Student: The target is a Type I restriction modification DNA specificity domain-containing protein from Verrucomicrobiota, possibly just one domain of it: MPRLDSITEIRMGATLRGRDATRPVPDGRFSFLRIGDISQDGTLTQSDFVRIEPNEPINEALILREGDVLFPNRGTRTTALSFPGSQRPTIAGSQFFILRPNPKKVSSDYLSWFLRSEIAHLHFEGRRKGSYVQIIQRGDLAELEIPLPPLSGQHKIVEIARLAQRERILSEELTERRWRLANQQLLQAAQKFSA

The starting design is an 86-residue minibinder: SDEEIEREIFAVRRRILLLMAEFFDDDDDDDDDLAEPLLRVASRLFGNPLDEAVSGIKNRDERRALARELLSEEADLYSEEAFRRR

Co-folded model of the target and the binder:
Amino acid sequence: MPRLDSITEIRMGATLRGRDATRPVPDGRFSFLRIGDISQDGTLTQSDFVRIEPNEPINEALILREGDVLFPNRGTRTTALSFPGSQRPTIAGSQFFILRPNPKKVSSDYLSWFLRSEIAHLHFEGRRKGSYVQIIQRGDLAELEIPLPPLSGQHKIVEIARLAQRERILSEELTERRWRLANQQLLQAAQKFSA
Amino acid sequence: SDEEIEREIFAVRRRILLLMAEFFDDDDDDDDDLAEPLLRVASRLFGNPLDEAVSGIKNRDERRALARELLSEEADLYSEEAFRRR
Repeated sequence: MPRLDSITEIRMGATLRGRDATRPVPDGRFSFLRIGDISQDGTLTQSDFVRIEPNEPINEALILREGDVLFPNRGTRTTALSFPGSQRPTIAGSQFFILRPNPKKVSSDYLSWFLRSEIAHLHFEGRRKGSYVQIIQRGDLAELEIPLPPLSGQHKIVEIARLAQRERILSEELTERRWRLANQQLLQAAQKFSA
Repeated sequence: SDEEIEREIFAVRRRILLLMAEFFDDDDDDDDDLAEPLLRVASRLFGNPLDEAVSGIKNRDERRALARELLSEEADLYSEEAFRRR
């Protein structure tokens, strides 16, 4: 299985200098991606990012592109986002690694899916040291081995995973609705007995 | 409505199974071992132990053909006709 650094660039997010560099600015030129904007399911929790105005010019290589995979270097459980692109220039701070996969080898959705896997979680959990803030090092990310089927297989695996997630959500919703109905009927029975 | 949710569950399940079956349509595929792993995923998701049917088959082409057939047959349990019949 190939190492992650053989199939994707790994770059730390922008170091924004100045005390107020990440302070919200309503008309700021840049959208700023924060860890809270990424769900554990690898989706954006909102589409309306905080806007900022950096004190220094931003290296264009650090401006996010469609297909970049954003990987937070901290948190209780690993997650990842395949960035969908945006109309406004978007940057991520140094609490993120930006992975730019080689599209001939790996799809960004597949890479994001794998980084959210239990295998990836256990890899980083075994390497997290200290009792407080556990920060994932670039070297630990770079050496992670990834199963790499052909691109057509990667797309099918991601689609199956997405559909399985959808099925789970629908099944949970159906169970919840049935439980609520049953509980309402029990309340009605209790009201009948108390009169 | 509960019926609309159940109909979508059927459609999603059917689509999963048909996508799994498509792994066995590619003649240049070098994934000899996919029959049992994919059937195991289907068994976990849908509760029918499909993976047991292929576990003893040594011939690669027989495993793939049976896996495709089982996935297609399981997908028919979630067809629109099957939904209406229940």

Where do they meet?

Tutor: The binder's first helix lies along a helical stretch of the target, from Gly153 to Arg178. There, Ile160, Leu163, Ala164, Leu170 and Leu174 form a hydrophobic strip among charged side chains. Residues we mention with numbers above 86 are the target's, and the rest are the binder's. All structures and binding outcomes here are computed, not measured.

Student: The starting design is our first template. Ser1 grazes Arg177, and Ile16 rests on Leu163 and Ala164. What is p.Ser1Glu/p.Ile16Phe likely to do to binding?

Tutor: Likely diminish it greatly. Glu1 still only grazes Arg177, while Phe16 adds contact with Ile160. The ring may be too bulky for closely fitted helices, though the contacts alone don't explain the loss.

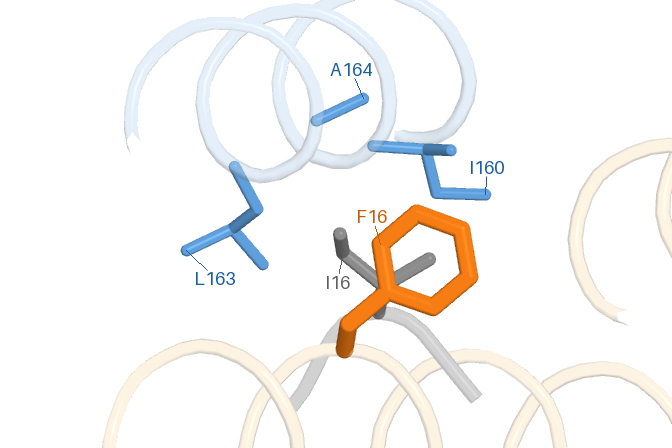
The change p.Ile16Phe beside Ile160, Leu163 and Ala164, with the old side chain gray, the new one orange and target residues blue. Throughout, dashed lines are the polar contacts of just the one model drawn; the text goes by what most predictions agree on, which may be fewer bonds.

Student: Val12 sits against Leu163 and Glu167, and Glu22 brushes Lys156. Does p.Val12Met/p.Glu22Lys improve, impair or maintain binding?

Tutor: It likely impairs it severely. Met12 trades Leu163 for Arg166, and Lys22 finds no lasting partner. Lost hydrophobic contact and a positive charge near Lys156 could both contribute.

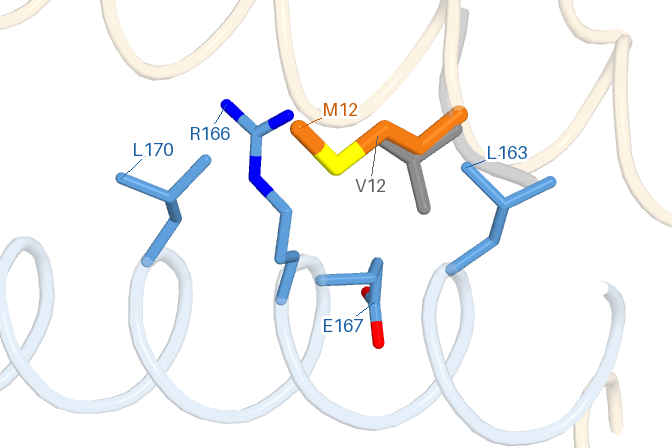
The change p.Val12Met, with Leu163, Arg166, Glu167 and Leu170.

Student: Glu6 touches Leu174 and forms a salt bridge with Arg178, while Phe23 meets Gly153 and Lys156. After p.Glu6Gln/p.Val12Asn/p.Glu22Asp/p.Phe23Tyr, how well does the design bind?

Tutor: Probably far less well. Gln6 loses the bridge, Tyr23 loses Gly153, and Ile16 slips off Ala164. Asn12 hydrogen-bonds to the Leu163 backbone, which may be poor compensation for valine's hydrophobic fit.

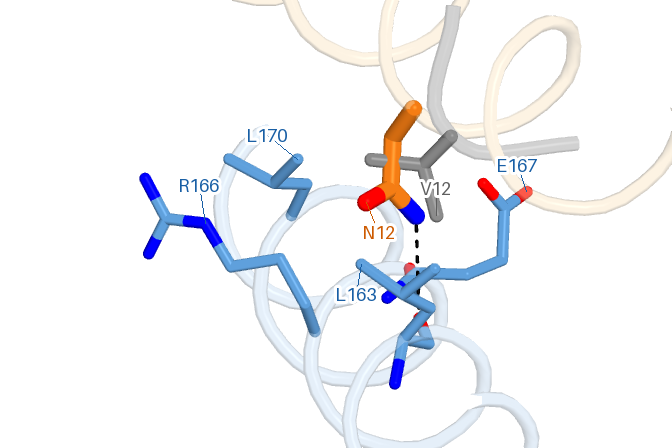
The change p.Val12Asn, with Leu163, Arg166, Glu167 and Leu170.

Student: Glu8 bridges to Arg166, Ile9 lies on Glu167 and Leu170, and Arg15 and Ile16 both touch Leu163. Does p.Glu8Lys/p.Ile9Met/p.Arg15Lys/p.Ile16Asp tend to improve or spoil binding?

Tutor: It is predicted to spoil it badly, leaving no reliable bound arrangement to inspect. Plausibly, Lys8 repels Arg166 and Asp16 resists burial against the hydrophobic strip.

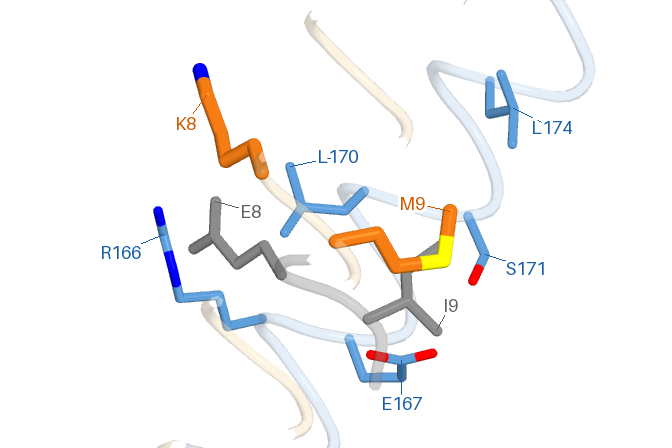
The changes p.Ile9Met and p.Glu8Lys, with Arg166, Glu167, Leu170, Ser171 and Leu174.

Student: Met20 covers Ile160, and Glu6 pairs with Arg178. How does p.Glu6Lys/p.Met20Glu affect the thermodynamic favourability of binding?

Tutor: It is expected to fall sharply, and again the placement is too uncertain to read. Lys6 would face a like charge, and Glu20 would put a carboxylate on a hydrophobic patch.

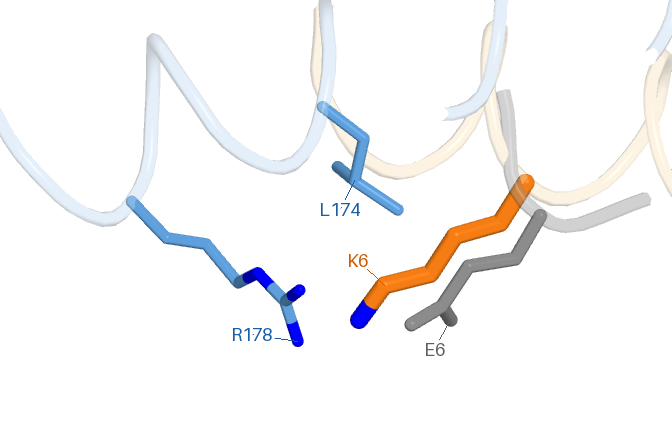
The change p.Glu6Lys, with Leu174 and Arg178.

Student: Leu19 contacts Glu159 and Ile160, and Glu22 only skims Lys156. What is the net effect of p.Leu19Val/p.Glu22Ser?

Tutor: A predicted gain in binding, so this becomes the template. Val19 keeps leucine's partners and adds Lys156. Ser22 hydrogen-bonds to Lys156, including through backbone. Smaller side chains may let this end of the helix settle closer.

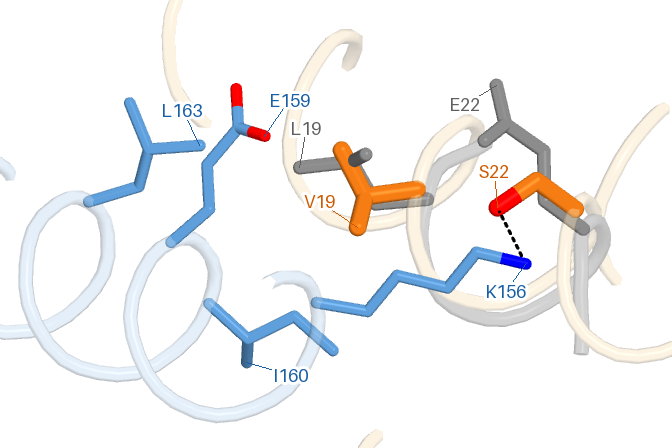
The changes p.Leu19Val and p.Glu22Ser, with Lys156, Glu159, Ile160 and Leu163.

Student: In this template, Arg15 also bridges to Glu159, while Glu6, Val12 and Met20 keep their partners. What is p.Glu6Leu/p.Val12Leu/p.Arg15Lys/p.Met20Arg likely to do?

Tutor: Likely weaken binding greatly. Leu6 loses hold of the target, Lys15 drops the bridge, and Leu12 spreads onto Arg166. Arg20 still touches Ile160, but its charge probably suits that surface poorly.

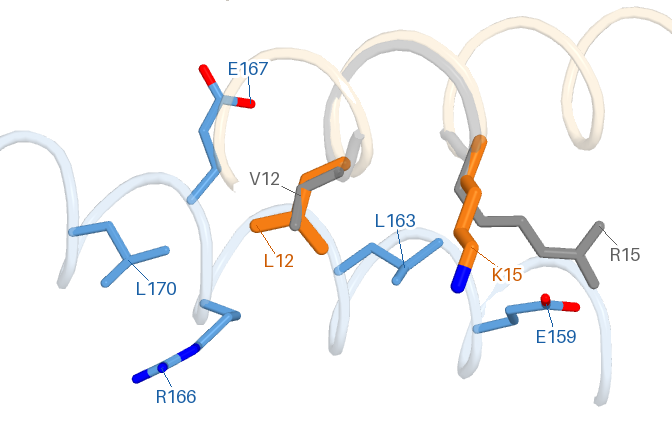
The changes p.Val12Leu and p.Arg15Lys, with Glu159, Leu163, Arg166, Glu167 and Leu170.

Student: Ser22 holds Lys156, and Glu6 holds Arg178. Would you estimate that p.Glu6Lys/p.Ser22Glu improves, impairs or maintains binding?

Tutor: It likely impairs it. Lys6 keeps Leu174 without the salt bridge, and Glu22 gives up serine's hydrogen bonding. Each end of the helix loses a polar link, so either could be responsible.

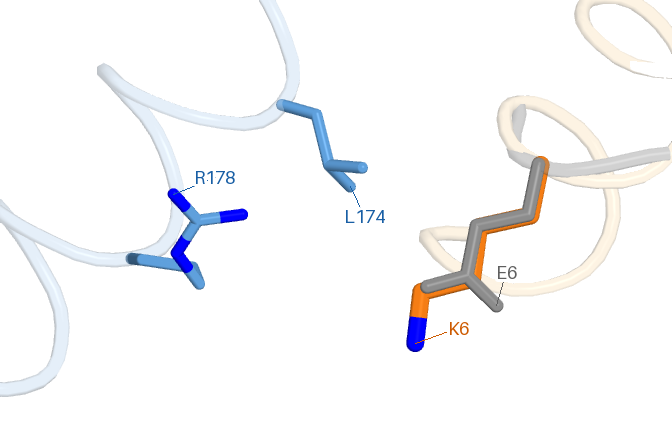
The change p.Glu6Lys, with Leu174 and Arg178.

Student: Phe23 now leans on Lys156, next to Ser22. How well does the design bind after p.Ser22Asp/p.Phe23Tyr?

Tutor: Probably less well. Asp22 forms a salt bridge with Lys156, and Leu34 reaches Gly153 and Ile157, but Tyr23 only skims the lysine and Val19 leaves it. Close fit may matter more here than charge pairing.

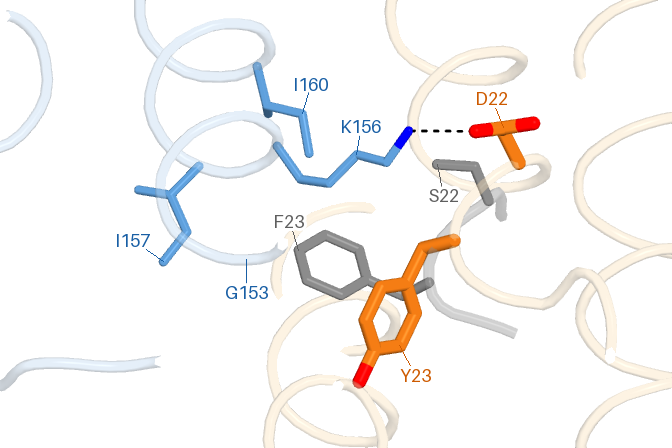
The changes p.Phe23Tyr and p.Ser22Asp, with Gly153, Lys156, Ile157 and Ile160.

Student: Val19 touches Lys156, Glu159 and Ile160, while Asp61 in the fourth helix has no regular target contact. Does p.Val19Leu/p.Asp61Glu tend to help or harm binding?

Tutor: Neither, by prediction, so the template stays. Leu19 keeps Glu159 and Ile160 but loses Lys156, and Glu61 stays clear of the target. Since restoring leucine costs little, Ser22 probably supplied most of the earlier gain.

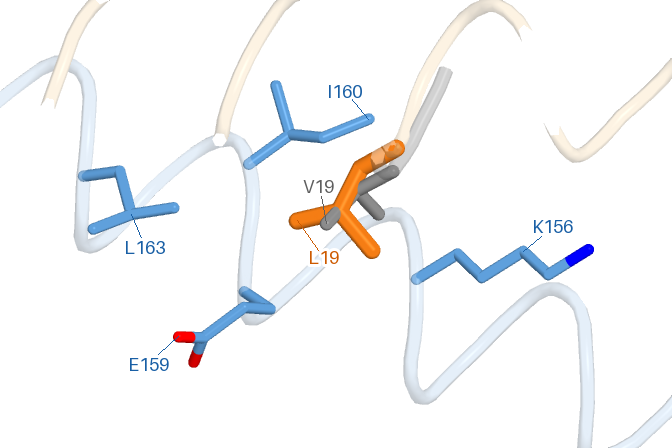
The change p.Val19Leu, with Lys156, Glu159, Ile160 and Leu163.

Student: Ser1 grazes Arg177, Glu6 pairs with Arg178, Ile16 meets Leu163 and Ala164, and Phe23 meets Lys156. How does p.Ser1Asp/p.Glu6Tyr/p.Ile16Leu/p.Phe23Ile affect the favourability of binding?

Tutor: It goes down in the prediction. Tyr6 loses the bridge, Leu16 adds Ile160, and Ile23 keeps Lys156, though Val19 loses it. Altered side-chain shapes may shift the helix, but no single cause stands out.

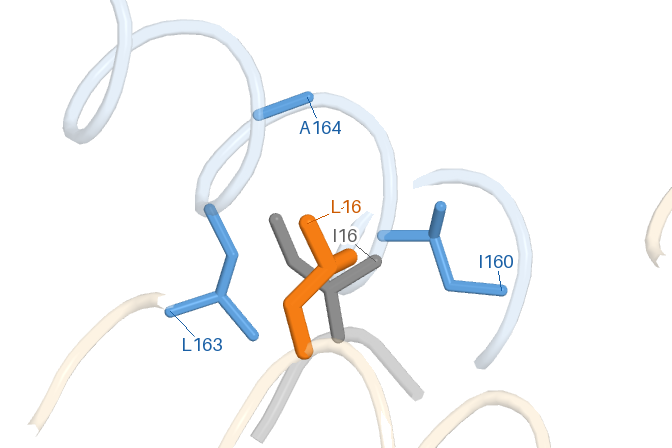
The change p.Ile16Leu, with Ile160, Leu163 and Ala164.

Student: With Val12 on Leu163 and Glu167, and Ser22 bonded to Lys156, what is the net effect of p.Val12Leu/p.Ser22Tyr?

Tutor: A predicted loss in binding. Like methionine earlier, Leu12 swaps Leu163 for Arg166. Tyr22 merely brushes Lys156, and Val19 loses it. Both changed positions seem to prefer something compact.

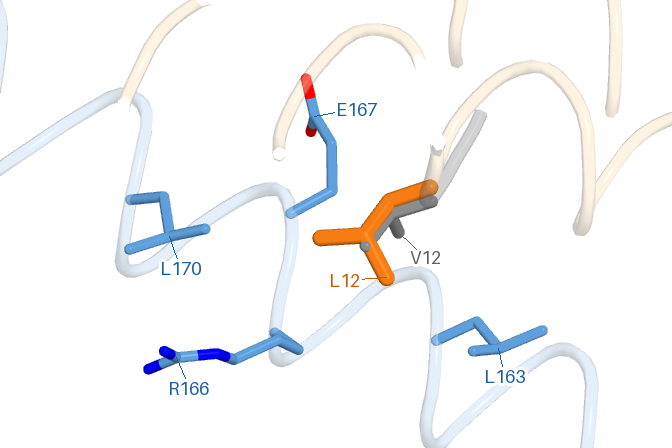
The change p.Val12Leu, with Leu163, Arg166, Glu167 and Leu170.

Student: Glu6 contacts Leu174 and Arg178, and Ile9 contacts Glu167 and Leu170. What is p.Glu6Trp/p.Ile9Asn likely to do to binding?

Tutor: Likely very little, and it isn't kept. Trp6 stays on Leu174 without the bridge, while Asp2 loses Leu174. Asn9 keeps Leu170 and hydrogen-bonds to Glu167 and Ser171. Those bonds may offset the losses; in any case, the Arg178 bridge looks dispensable in this combination.

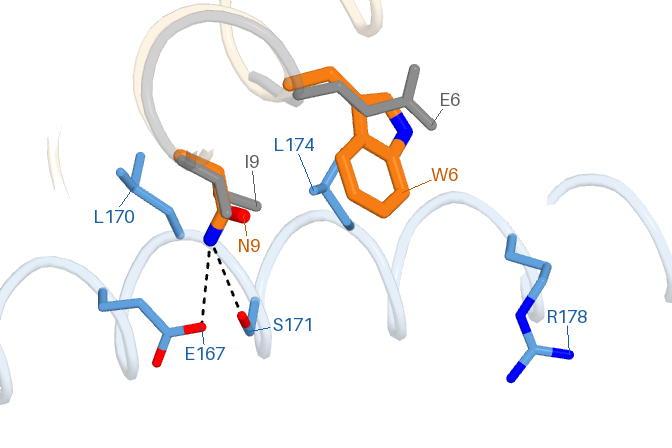
The changes p.Ile9Asn and p.Glu6Trp, with Glu167, Leu170, Ser171, Leu174 and Arg178.

Student: Arg13 bridges to Glu167, beside Val12. Further along, Met20 covers Ile160 and Phe23 touches Lys156. Does p.Val12Ile/p.Arg13Lys/p.Met20Phe/p.Phe23Tyr improve, impair or maintain binding?

Tutor: It likely impairs it. Ile12 adds Arg166, Phe20 keeps Ile160, and Tyr23 hydrogen-bonds to the Gly153 backbone. Lys13, however, loses the salt bridge, which may outweigh those additions.

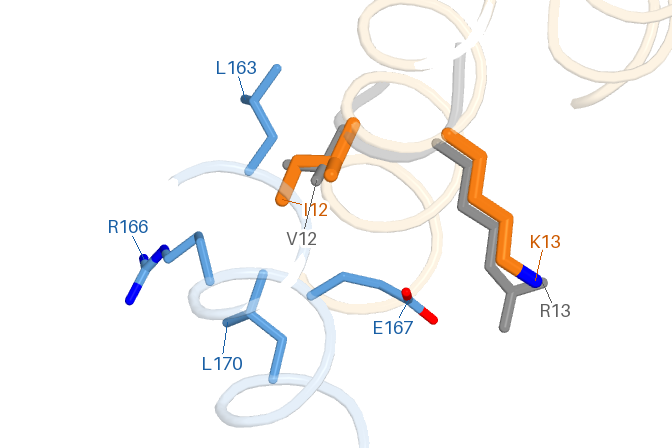
The changes p.Val12Ile and p.Arg13Lys, with Leu163, Arg166, Glu167 and Leu170.

Student: Ser1 is just within reach of Arg177, Ile9 lies on Glu167 and Leu170, Arg15 meets Glu159 and Leu163, and Leu66 has no regular target contact. After p.Ser1Asp/p.Ile9Leu/p.Arg15Ala/p.Leu66Arg, how well does it bind?

Tutor: Probably better, and this is the new template. Asp1 bridges to Arg177, Leu9 keeps isoleucine's partners, Ala15 retains only Leu163, and Arg66 stays off the interface. The new bridge could help, as could the helix-forming tendency of leucine and alanine, but the contributions can't be separated.

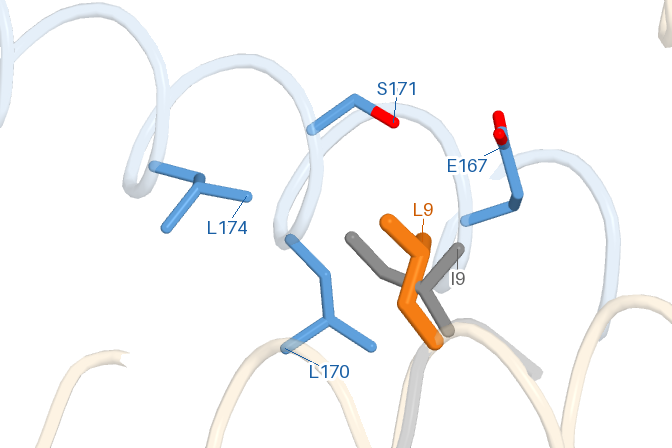
The change p.Ile9Leu, with Glu167, Leu170, Ser171 and Leu174.

Student: Glu6 and Ile16 keep their original partners, Val19 touches Lys156 and Ile160, and Ser22 has a backbone hydrogen bond with Lys156. Does p.Glu6Ala/p.Ile16Arg/p.Val19Gln/p.Ser22Gln tend to improve or spoil binding?

Tutor: It is predicted to spoil it severely. Arg16 gains a bridge to Glu167, but Ala6 loses Arg178 and Gln22 loses the hydrogen bond. Leu9 also comes off Leu170, and Leu45 off Ala164. Long polar side chains at 16 and 19 may disturb the hydrophobic seam.

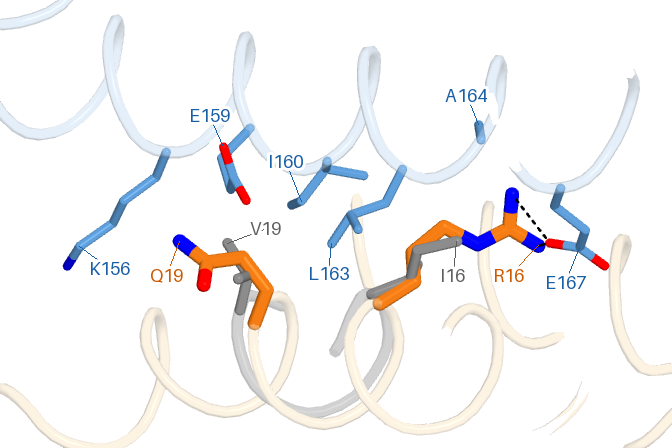
The changes p.Ile16Arg and p.Val19Gln, with Lys156, Glu159, Ile160, Leu163, Ala164 and Glu167.

Student: Arg13 pairs with Glu167, and Ala15 touches Leu163. How does p.Arg13Glu/p.Ala15Leu affect the favourability of binding?

Tutor: It is expected to drop. Leu15 keeps Leu163, but Glu13 sits close to Glu167, and Leu45 loses Ala164. Turning attraction into repulsion is the likeliest reason.

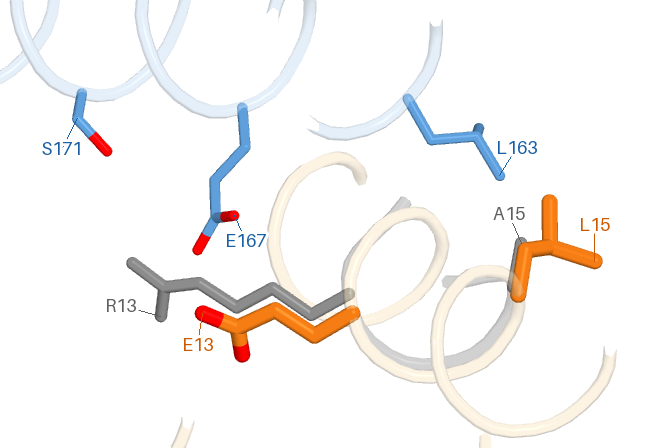
The changes p.Arg13Glu and p.Ala15Leu, with Leu163, Glu167 and Ser171.

Student: Asp1 bridges to Arg177, Leu9 touches Glu167 and Leu170, Ala15 touches Leu163, and Ala53 in the third helix has no lasting target contact. What is the net effect of p.Asp1Gly/p.Leu9Ile/p.Ala15Arg/p.Ala53Gly?

Tutor: No appreciable net effect is predicted, so the template stands. Gly1 loses its bridge, Arg15 regains Glu159, and Ile9 keeps the same partners. One bridge may substitute for the other. With most of the changes behind the previous gain removed at little cost, the contacts leave that gain unexplained.

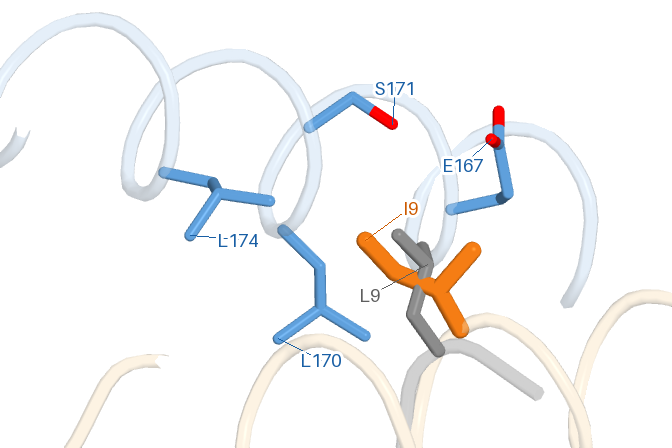
The change p.Leu9Ile, with Glu167, Leu170, Ser171 and Leu174.

Student: Which design is best overall?

Tutor: The one carrying p.Ser1Asp/p.Ile9Leu/p.Arg15Ala/p.Leu19Val/p.Glu22Ser/p.Leu66Arg. It has a confidently modelled interface and is predicted to bind far better than the start: DDEEIERELFAVRRAILLVMASFFDDDDDDDDDLAEPLLRVASRLFGNPLDEAVSGIKNRDERRARARELLSEEADLYSEEAFRRR

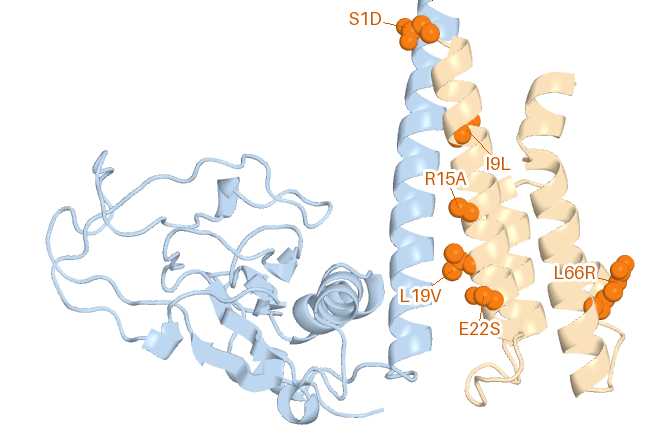
The whole final complex, with the target pale blue, the binder pale orange and side chains that differ from the start as orange spheres.

Student: So what does this target want from a binder?

Tutor: The predictions favour a helix with a close-fitting hydrophobic face: Ile5 along Leu170 and Leu174, Val12 and Ile16 on Leu163, and Met20 on Ile160, supported by Leu45 on Ala164. Position 19 accepts valine or leucine. Position 9 takes leucine or isoleucine, or asparagine when accompanied by Trp6.

Around that face, they favour Ser22 and Phe23 at Lys156, Arg13 opposite Glu167, and Glu8 opposite Arg166. The salt bridges from positions 1, 6 and 15 look more negotiable.

They disfavour extra bulk at 12 and 22, replacing Ile16, charges on the hydrophobic strip, and like charges facing each other. Because every variant combines changes, these preferences remain inferences.